Interviewer: What surface does this nanobody cover on its target, a Rap1a immunity protein domain-containing protein from Rhodobacterales?

The target sequence is: MPRVNLALFMALIWPHTSFGAESPDFPVVHGRRPVVAEPFLRTGDAVALCLRRERQSQDYCNGLVRGYADYVVIRKKACIPATVTPQELVAVFAGPHVVVSTGYIDDLPAFETAVEMFISHFPCD

The starting nanobody is: QLQLVESGGGLVQAGGSMRLSCAASRNVDFDPQGWHRQAPGKQRELVAKISSGGTSAADSVKGRFTISRDNTKNTVYLQMNSLKVEDTAVYYCAAFWFRKFTFYWGQGTQVTVSS

Predicted starting complex, target first:
Amino acid sequence: MPRVNLALFMALIWPHTSFGAESPDFPVVHGRRPVVAEPFLRTGDAVALCLRRERQSQDYCNGLVRGYADYVVIRKKACIPATVTPQELVAVFAGPHVVVSTGYIDDLPAFETAVEMFISHFPCD
Amino acid sequence: QLQLVESGGGLVQAGGSMRLSCAASRNVDFDPQGWHRQAPGKQRELVAKISSGGTSAADSVKGRFTISRDNTKNTVYLQMNSLKVEDTAVYYCAAFWFRKFTFYWGQGTQVTVSS
């Protein structure tokens, strides 16, 4: 069998030019402000959802609260110890449920309520 | 700490109008604020409230009472129109202070509606 130089064969078939790798563009999509809908989840609805016993509501609540907690930690607004469990975060967020019944905070953005609750319970020194 | 001072109460004839004011001793732009009332022998009830999420009023006063806020003056107003004798009460300003997780109350102002 004749010896074939595999390196020369690959060089003759395969171009040596570096293939420029471009990341896929993600198109910028401009949102339109809703005419009649609120763009945010309200505290009353979020707390009620976190108090439901069904699994889908609990999973949604855990994700919601985790996102709020991440914001306050990353933005250095609160100092949440690594030992705090997801259940403890939900308990802190849902703690205002007795105040929701007064009608004072039920229409606040749930995000603003979470920020204030986490700052209050997990202050930075 | 936070102090709330009500003003504008008094005697008014049925069908008349009155405006209550609640001045806060510090900036409360984020804190929910409201007006409550307590008629003789009755429990204190929420009348109207204002927050960053909007305003609301109790069904008994909806369309007649309007709450508003002037953040440049740290003052909340209750405009009361088409007053009825049953609106006679002591009116209290309140704020929910998130940082302390508590309500702060004014001293109250008497509103008396005569027929």
């Amino acid at each position: 069998m004749p010896r074939v130089n595999l390196a020369l064969f690959m060089a003759l078939i395969w171009p040596h030019t570096s293939f420029g790798a471009e990341s896929p563009d993600f198109p910028v999509v401009h949102g339109r402000r809703p005419v009649v809908a609120e763009p945010f989840l309200r505290t009353g609805d979020a707390v009620a959802l976190c108090l439901r016993r069904e699994r889908q509501s609990q999973d949604y609540c855990n994700g919601l609260v985790r996102g709020y907690a991440d914001y306050v930690v990353i933005r250095k607004k609160a100092c949440i110890p690594a030992t705090v469990t997801p259940q403890e975060l939900v308990a802190v967020f849902a703690g205002p449920h007795v105040v929701v019944s007064t009608g004072y905070i039920d229409d606040l953005p749930a995000f603003e309520t979470a920020v204030e609750m986490f700052i209050s319970h997990f202050p930075c020194d | 700490q936070l102090q709330l001072v009500e003003s504008g109460g008094g005697l008014v004839q049925a069908g008349g109008s009155m405006r209550l004011s609640c001045a806060a001793s510090r900036n409360v732009d984020f804190d929910p604020q409201g007006w409550h009332r307590q008629a003789p022998g009755k429990q204190r009830e929420l009348v109207a409230k204002i927050s960053s999420g909007g305003t609301s009023a109790a069904d008994s006063v909806k369309g007649r009472f309007t709450i508003s806020r002037d953040n440049t003056k740290n003052t909340v107003y209750l405009q009361m129109n088409s007053l009825k004798v049953e609106d006679t009460a002591v009116y209290y300003c309140a704020a929910f202070w998130f940082r302390k997780f508590t309500f702060y109350w004014g001293q109250g102002t008497q509103v008396t509606v005569s027929s």

Designer: It covers helices and loops that mix hydrophobic and acidic side chains. The target's Tyr104 meets binder Pro32, His36, Leu46 and Phe103, while CDR3 phenylalanines 96, 98 and 101 cover the neighboring hydrophobic patch. CDR2 makes polar contacts with the target's Arg42, Asp106, Asp107 and Glu112. Numbering is sequential along each chain, with no antibody scheme. All structures and outcomes here are computed predictions, untested by experiment.

Interviewer: What happens with Phe30Trp/Gly53Arg in the binder?

Designer: This mutant comes out behind the starting design in the prediction. In CDR1, Phe30 rests against target Glu112, and in CDR2, the Gly53 backbone hydrogen-bonds to target Arg42. With both enlarged, the binder has no reliable placement. One arginine may repel the other, but neither edit is isolated.

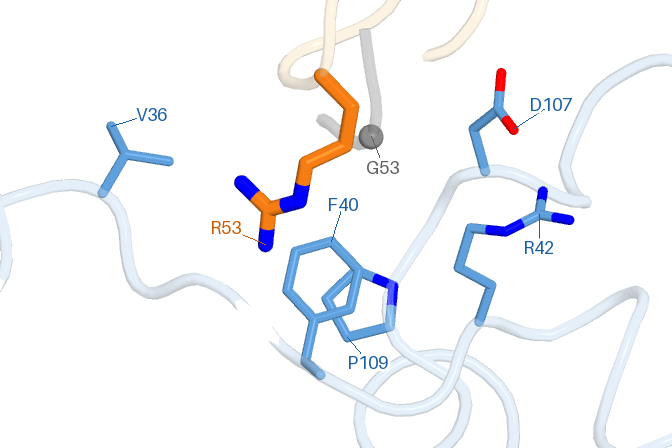
Gly53Arg near target Phe40, Arg42 and Asp107, with the old side chain gray, the new one orange and target residues blue. In every panel, a dashed line is a polar contact in that particular model; the text follows the consensus of the predictions, so the two can differ.

Interviewer: And Phe30Asn alone?

Designer: It comes out about level, so the starting design remains the current lead. Asn30 gives up the ring's contact with target Glu112 and finds no steady partner. Elsewhere, gains and losses may cancel: binder Phe98, for example, trades target Ile105 for Met117.

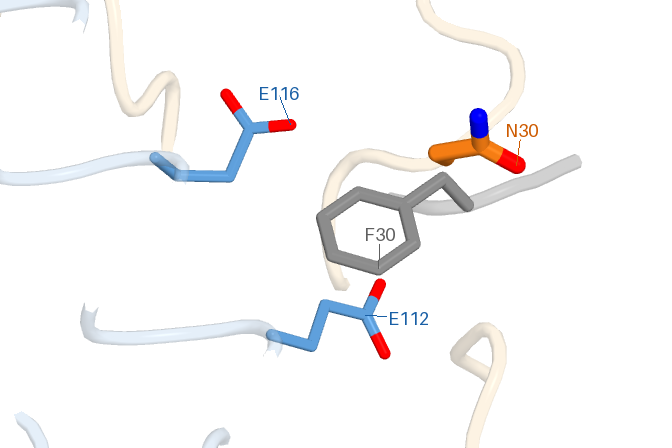
Phe30Asn beside the target's Glu112 and Glu116.

Interviewer: How does Pro32Trp/Ser52Arg fare?

Designer: The calculation disfavors it. Pro32 in CDR1 touches target Tyr104, and Ser52 in CDR2 hydrogen-bonds to target Glu112. The mutant's pose is uncertain, perhaps because these sites lack room for such large replacements.

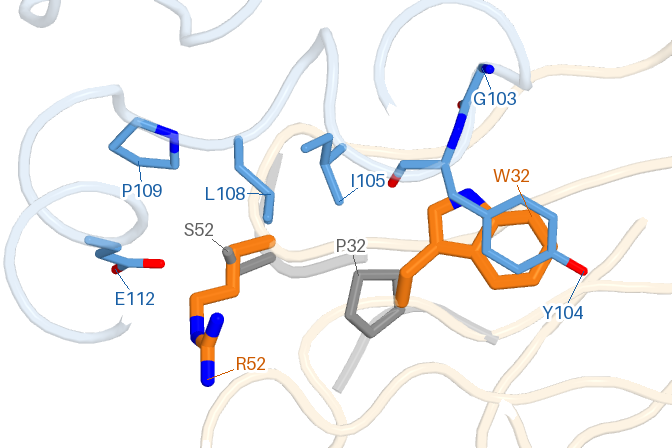
Pro32Trp/Ser52Arg laid onto the earlier pose, near target Tyr104, Leu108 and Glu112.

Interviewer: What about Pro32Val/Gly54Tyr?

Designer: It comes out ahead in the prediction and becomes the current lead. Val32 keeps the contact with target Tyr104. In CDR2, Gly54 only grazes target Asp107, whereas Tyr54 lies against the target's Phe40, Asp107, Leu108 and Pro109 and hydrogen-bonds to Arg42. A ring with a polar tip plausibly suits that mixed surface, though the credit can't be divided between the edits. The pose also shifts, and binder Ser51 switches its hydrogen bond from target Asp107 to Glu112.

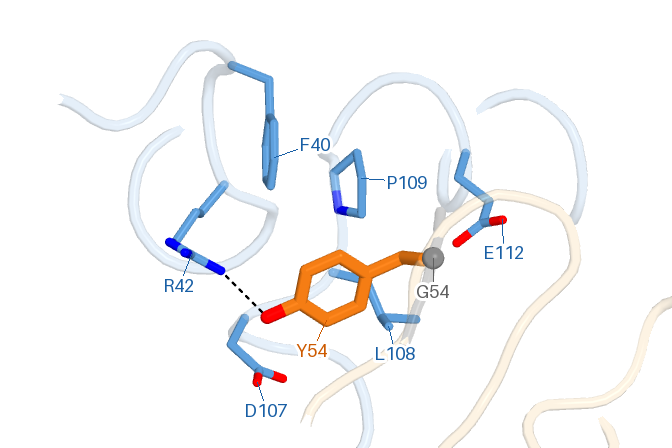
Gly54Tyr among target Phe40, Arg42, Asp107, Leu108 and Pro109, with the old binder laid onto the new pose.

Interviewer: On that background, what does Phe30Val do?

Designer: It falls behind in the prediction. Phe30 now lies against target Glu116 and Ile119, and with valine no dependable pose emerges. A short, branched hydrocarbon may neither match the ring's reach nor offer a polar contact instead.

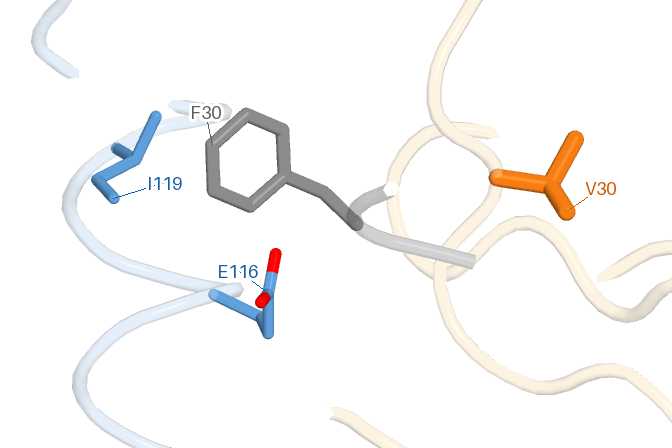
Phe30Val laid onto the earlier pose, beside target Glu116 and Ile119.

Interviewer: And Ser51His/Arg99Tyr?

Designer: That pair is disfavored by the calculation. His51 exchanges serine's hydrogen bond to target Glu112 for one to Glu116 and touches both glutamates. In CDR3, Tyr99 settles against target Ser120, which Arg99 only brushes. However, binder Tyr54 loses its hydrogen bond to target Arg42, so the lost bonds may outweigh the added contact.

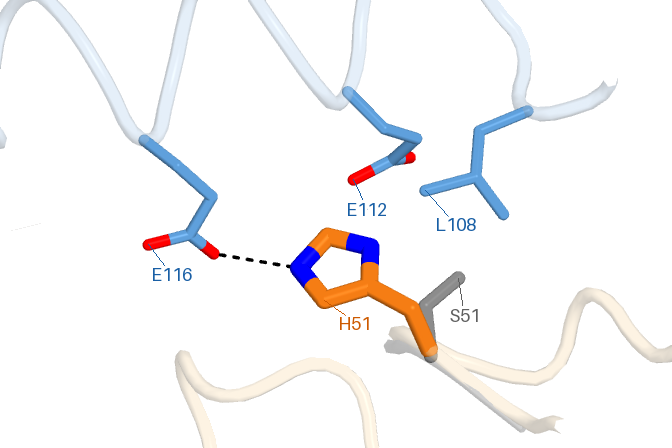
Ser51His with the target's Leu108, Glu112 and Glu116.

Interviewer: Where does Gly34Val/Gly53Arg land?

Designer: Far behind in the prediction. Gly34 in CDR1 sits at the edge of target Tyr104, and the Gly53 backbone now hydrogen-bonds to target Glu112. The mutant can't be placed with confidence. Side chains here may crowd the interface or restrict backbone shapes that glycine allows.

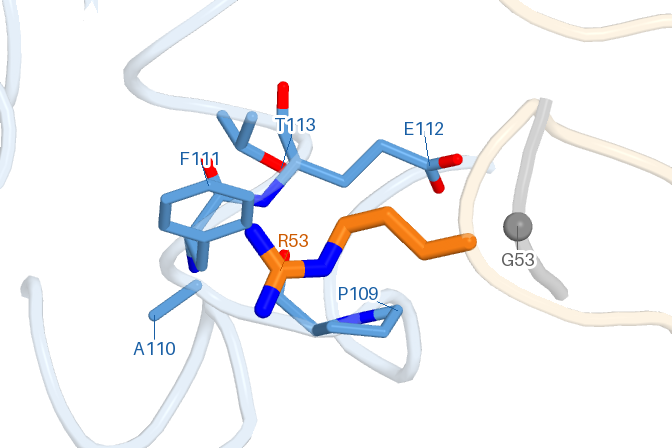
Gly53Arg laid onto the earlier pose, near target Pro109, Phe111 and Glu112.

Interviewer: What comes of Tyr54Phe/Phe98Pro?

Designer: The calculation strongly disfavors it. Phe54 lacks the hydroxyl that bonds to target Arg42, and Pro98 removes a ring lying across target Ile105, Glu116 and Met117. No clear pose remains, and either loss, or proline distorting CDR3, could be responsible.

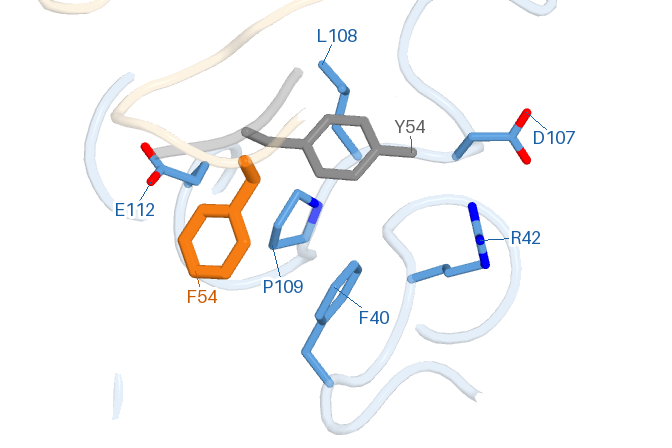
Tyr54Phe beside target Phe40, Arg42 and Asp107.

Interviewer: And Tyr54Leu/Phe103Leu?

Designer: This mutant comes out behind. It replaces both the ring beside target Phe40 and Arg42 and the CDR3 ring against target Tyr104, leaving the placement uncertain. Leucine is hydrophobic but can't supply tyrosine's hydrogen bond, which may be part of the cost.

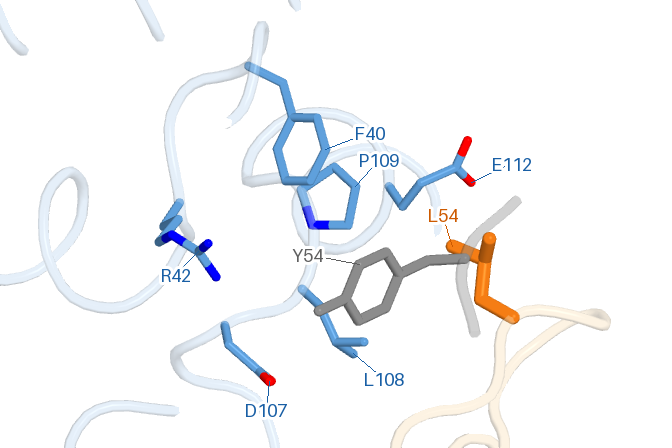
Tyr54Leu near target Phe40, Arg42 and Pro109.

Interviewer: How about Val32Phe/Phe103Pro?

Designer: It trails the current lead by a wide margin in the prediction. Val32 and Phe103 both touch target Tyr104, and the mutant has no settled pose. Adding bulk at one site while constraining the backbone at the other could spoil the fit around that tyrosine.

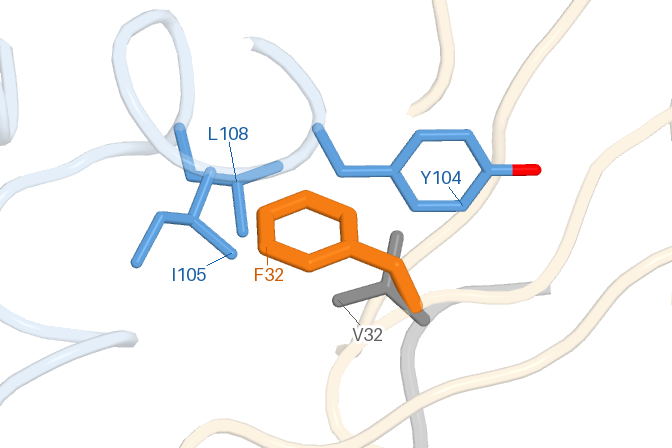
Val32Phe laid onto the earlier pose, with target Tyr104, Ile105 and Leu108.

Interviewer: What does Tyr54Ile do by itself?

Designer: It is heavily disfavored by the calculation. Tyrosine's packing around target Phe40 and Pro109 and its bond to Arg42 give way to an unresolved interface. This single edit shows that position 54 matters, probably because a branched aliphatic group replaces neither the flat ring nor the hydroxyl.

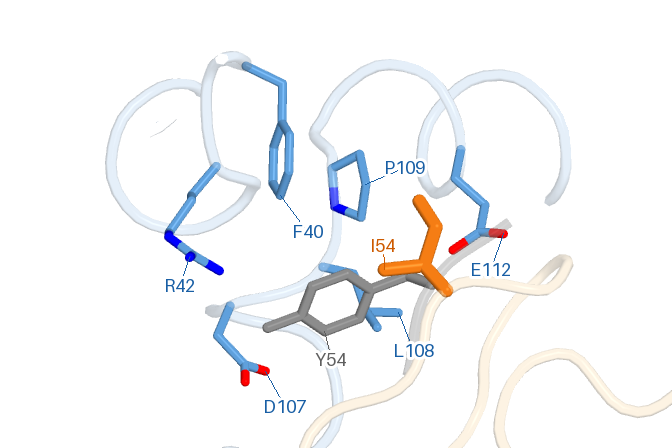
Tyr54Ile laid onto the earlier pose, near target Phe40, Arg42 and Pro109.

Interviewer: And Ser51Asn?

Designer: The prediction puts it behind. Ser51 hydrogen-bonds to target Glu112, and although asparagine can also donate a hydrogen bond, it yields no trustworthy pose. The spacing may suit a short hydroxyl better than a longer amide.

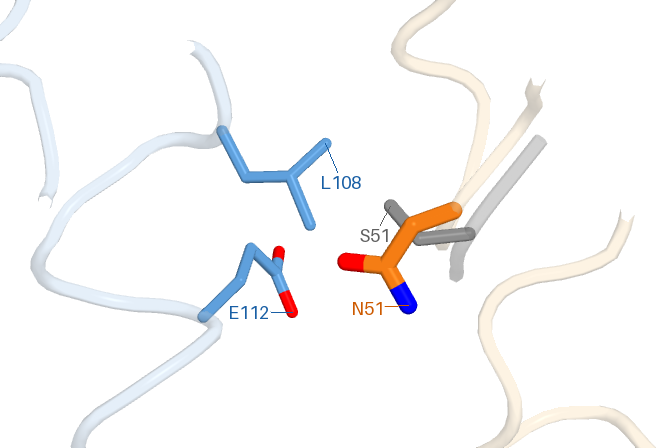
Ser51Asn beside target Leu108 and Glu112.

Interviewer: What about Ser52Gly?

Designer: It comes out far behind, with no reliable pose. Ser52 only skims target Glu112 and Glu116, so the contacts don't explain such a large effect. A glycine next to Gly53 might make CDR2 too flexible.

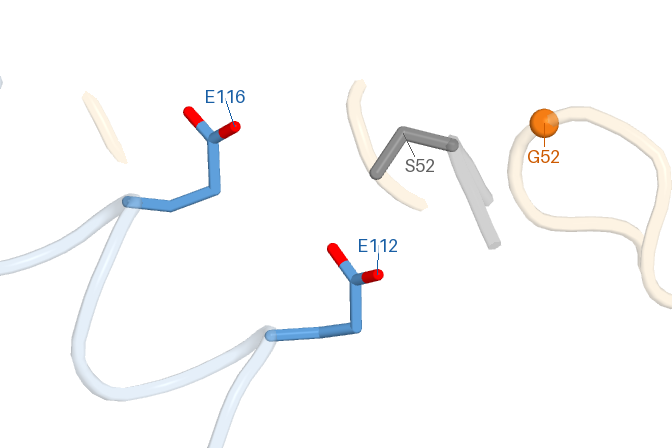
Ser52Gly near target Glu112 and Glu116.

Interviewer: How does Ser51Val/Phe96Arg compare?

Designer: The calculation disfavors it sharply. Val51 can't make serine's bond to target Glu112, and Arg96 puts a charge where a CDR3 ring meets target Ser101, Tyr104 and Ile105. Either mismatch could explain why its placement becomes uncertain.

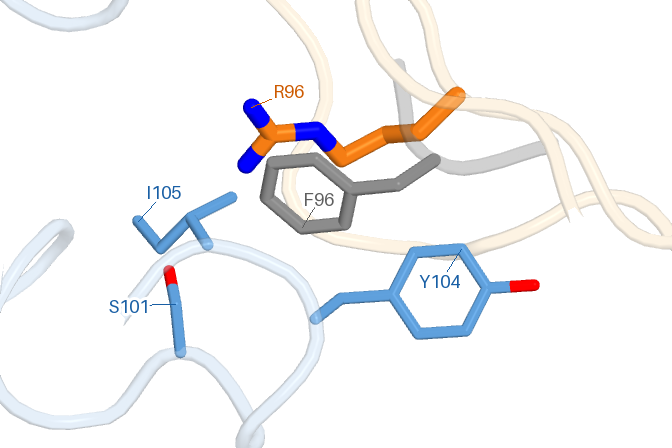
Phe96Arg laid onto the earlier pose, against target Ser101, Tyr104 and Ile105.

Interviewer: And Ala94Tyr?

Designer: That mutant lands far behind in the prediction. Ala94, at the base of CDR3, has no steady contact with the target, yet tyrosine there leaves no convincing pose. Its bulk may disturb the binder's own packing, but the contacts offer no explanation.

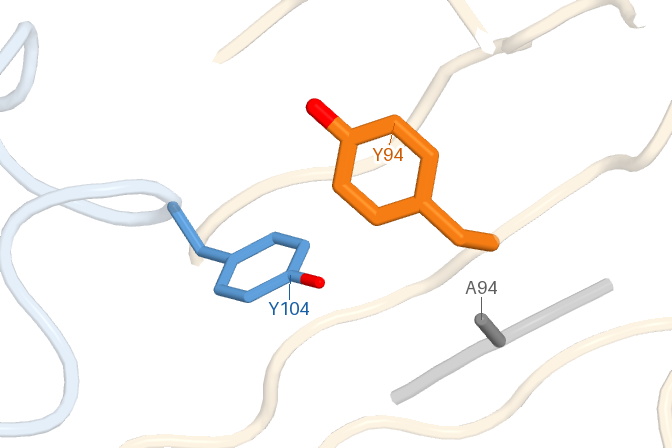
Ala94Tyr with the target's Tyr104.

Interviewer: What happens with Phe30Ser/Phe103Leu?

Designer: It is favored by the calculation, and both edits join the current lead. Ser30 replaces packing against target Glu116 and Ile119 with a hydrogen bond to Glu116, while Leu103 preserves the contact with target Tyr104. A hydroxyl plausibly suits a carboxylate better than a phenyl ring does, although neither edit appears alone.

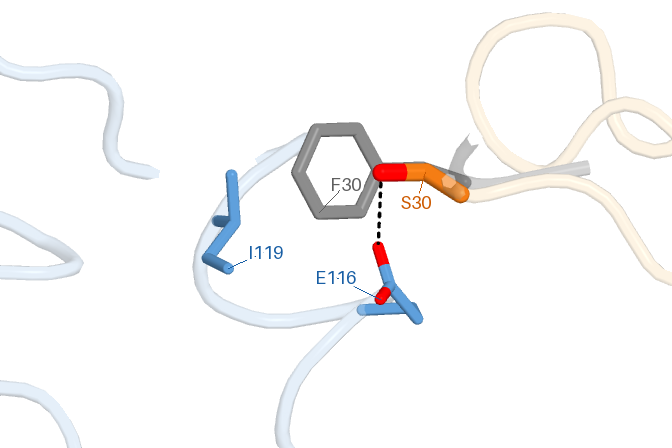
Phe30Ser beside target Glu116 and Ile119.

Interviewer: And Ser51Asp/Tyr54Pro?

Designer: It comes out far behind the current lead, without a dependable pose. Asp51 puts a negative charge where serine bonds to target Glu112, which likely causes repulsion. Pro54 removes the ring covering target Phe40, Asp107, Leu108 and Pro109, and may also bend the loop.

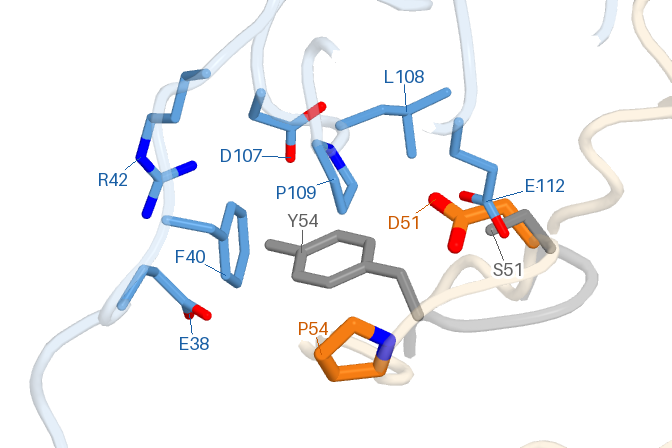
Ser51Asp/Tyr54Pro laid onto the earlier pose, near target Phe40, Arg42, Asp107 and Glu112.

Interviewer: What does Ser52Asn do?

Designer: It comes out ahead in the prediction and is carried forward. Asn52 keeps the backbone hydrogen bond to target Glu112 but loses the side-chain bond that serine has by now formed. The benefit may be indirect: binder Tyr54 gains a hydrogen bond to target Asp107, and binder Phe101 moves from target Val98 and Ser101 onto Pro96 and Val100.

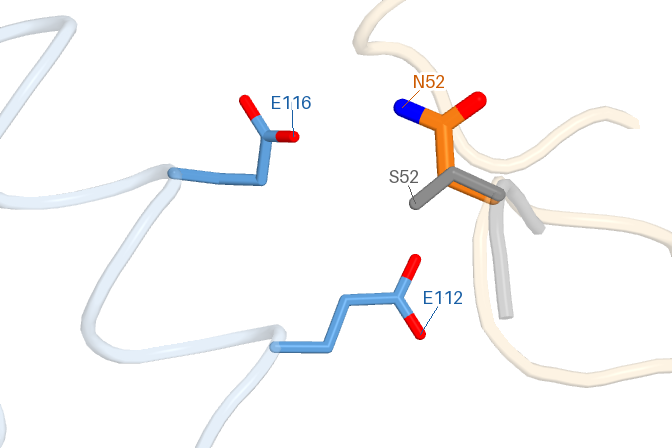
Ser52Asn near target Glu112 and Glu116.

Interviewer: How about Arg99Ala/Lys100Val?

Designer: The calculation disfavors this CDR3 pair. Arg99 now rests against target Ser120, which alanine hardly reaches, while neither residue at position 100 makes steady contact. Binder Phe101 also slips from target Pro96 and Val100 back to Val98, so the cost may involve the whole loop's position.

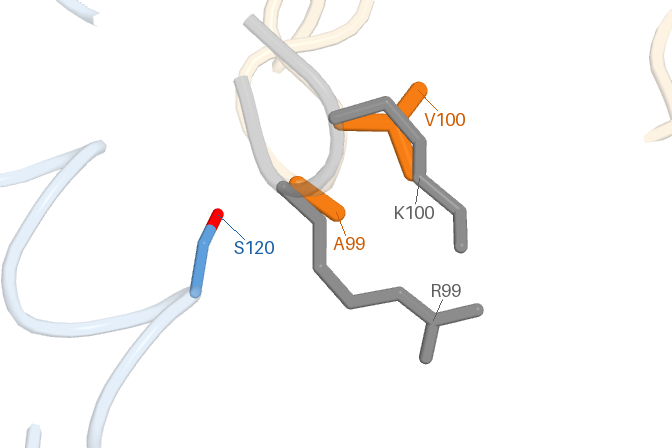
Arg99Ala/Lys100Val with the target's Ser120.

Interviewer: Which design is best overall?

Designer: The one carrying Phe30Ser/Pro32Val/Ser52Asn/Gly54Tyr/Phe103Leu. It comes out far ahead of the start in the prediction, with a confidently modelled interface.

Its sequence is: QLQLVESGGGLVQAGGSMRLSCAASRNVDSDVQGWHRQAPGKQRELVAKISNGYTSAADSVKGRFTISRDNTKNTVYLQMNSLKVEDTAVYYCAAFWFRKFTLYWGQGTQVTVSS

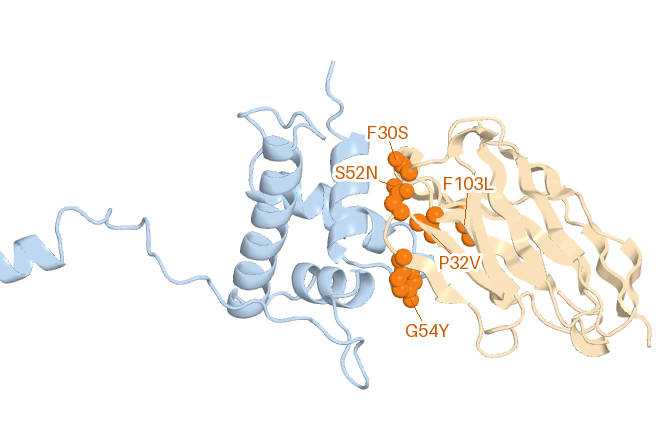
The whole final complex, with the target pale blue, the binder pale orange and side chains that differ from the start as orange spheres.

Interviewer: So what does this target want from a binder?

Designer: The predictions favor hydrophobic cover beside compact polar partners for its glutamates. Binder Val32, His36, Phe96 and Leu103 surround target Tyr104, while Phe98 and Phe101 cover target Ile105 and Met117. Binder Lys49 forms a salt bridge with target Asp107, and Arg99 reaches target Ser120.

At binder position 54 they favor tyrosine, packing against target Phe40, Leu108 and Pro109 and hydrogen-bonding to Arg42 and Asp107. Target Glu112 takes hydrogen bonds from binder Ser51 and the backbones of Asn52 and Gly53, and target Glu116 pairs with binder Ser30.

They disfavor replacing Tyr54 or Ser51, and putting valine at 30, glycine at 52 or tyrosine at 94. Large rings at 32, arginine at 53, and proline or charge in place of the CDR3 rings also look worth avoiding, though that evidence comes only from paired edits.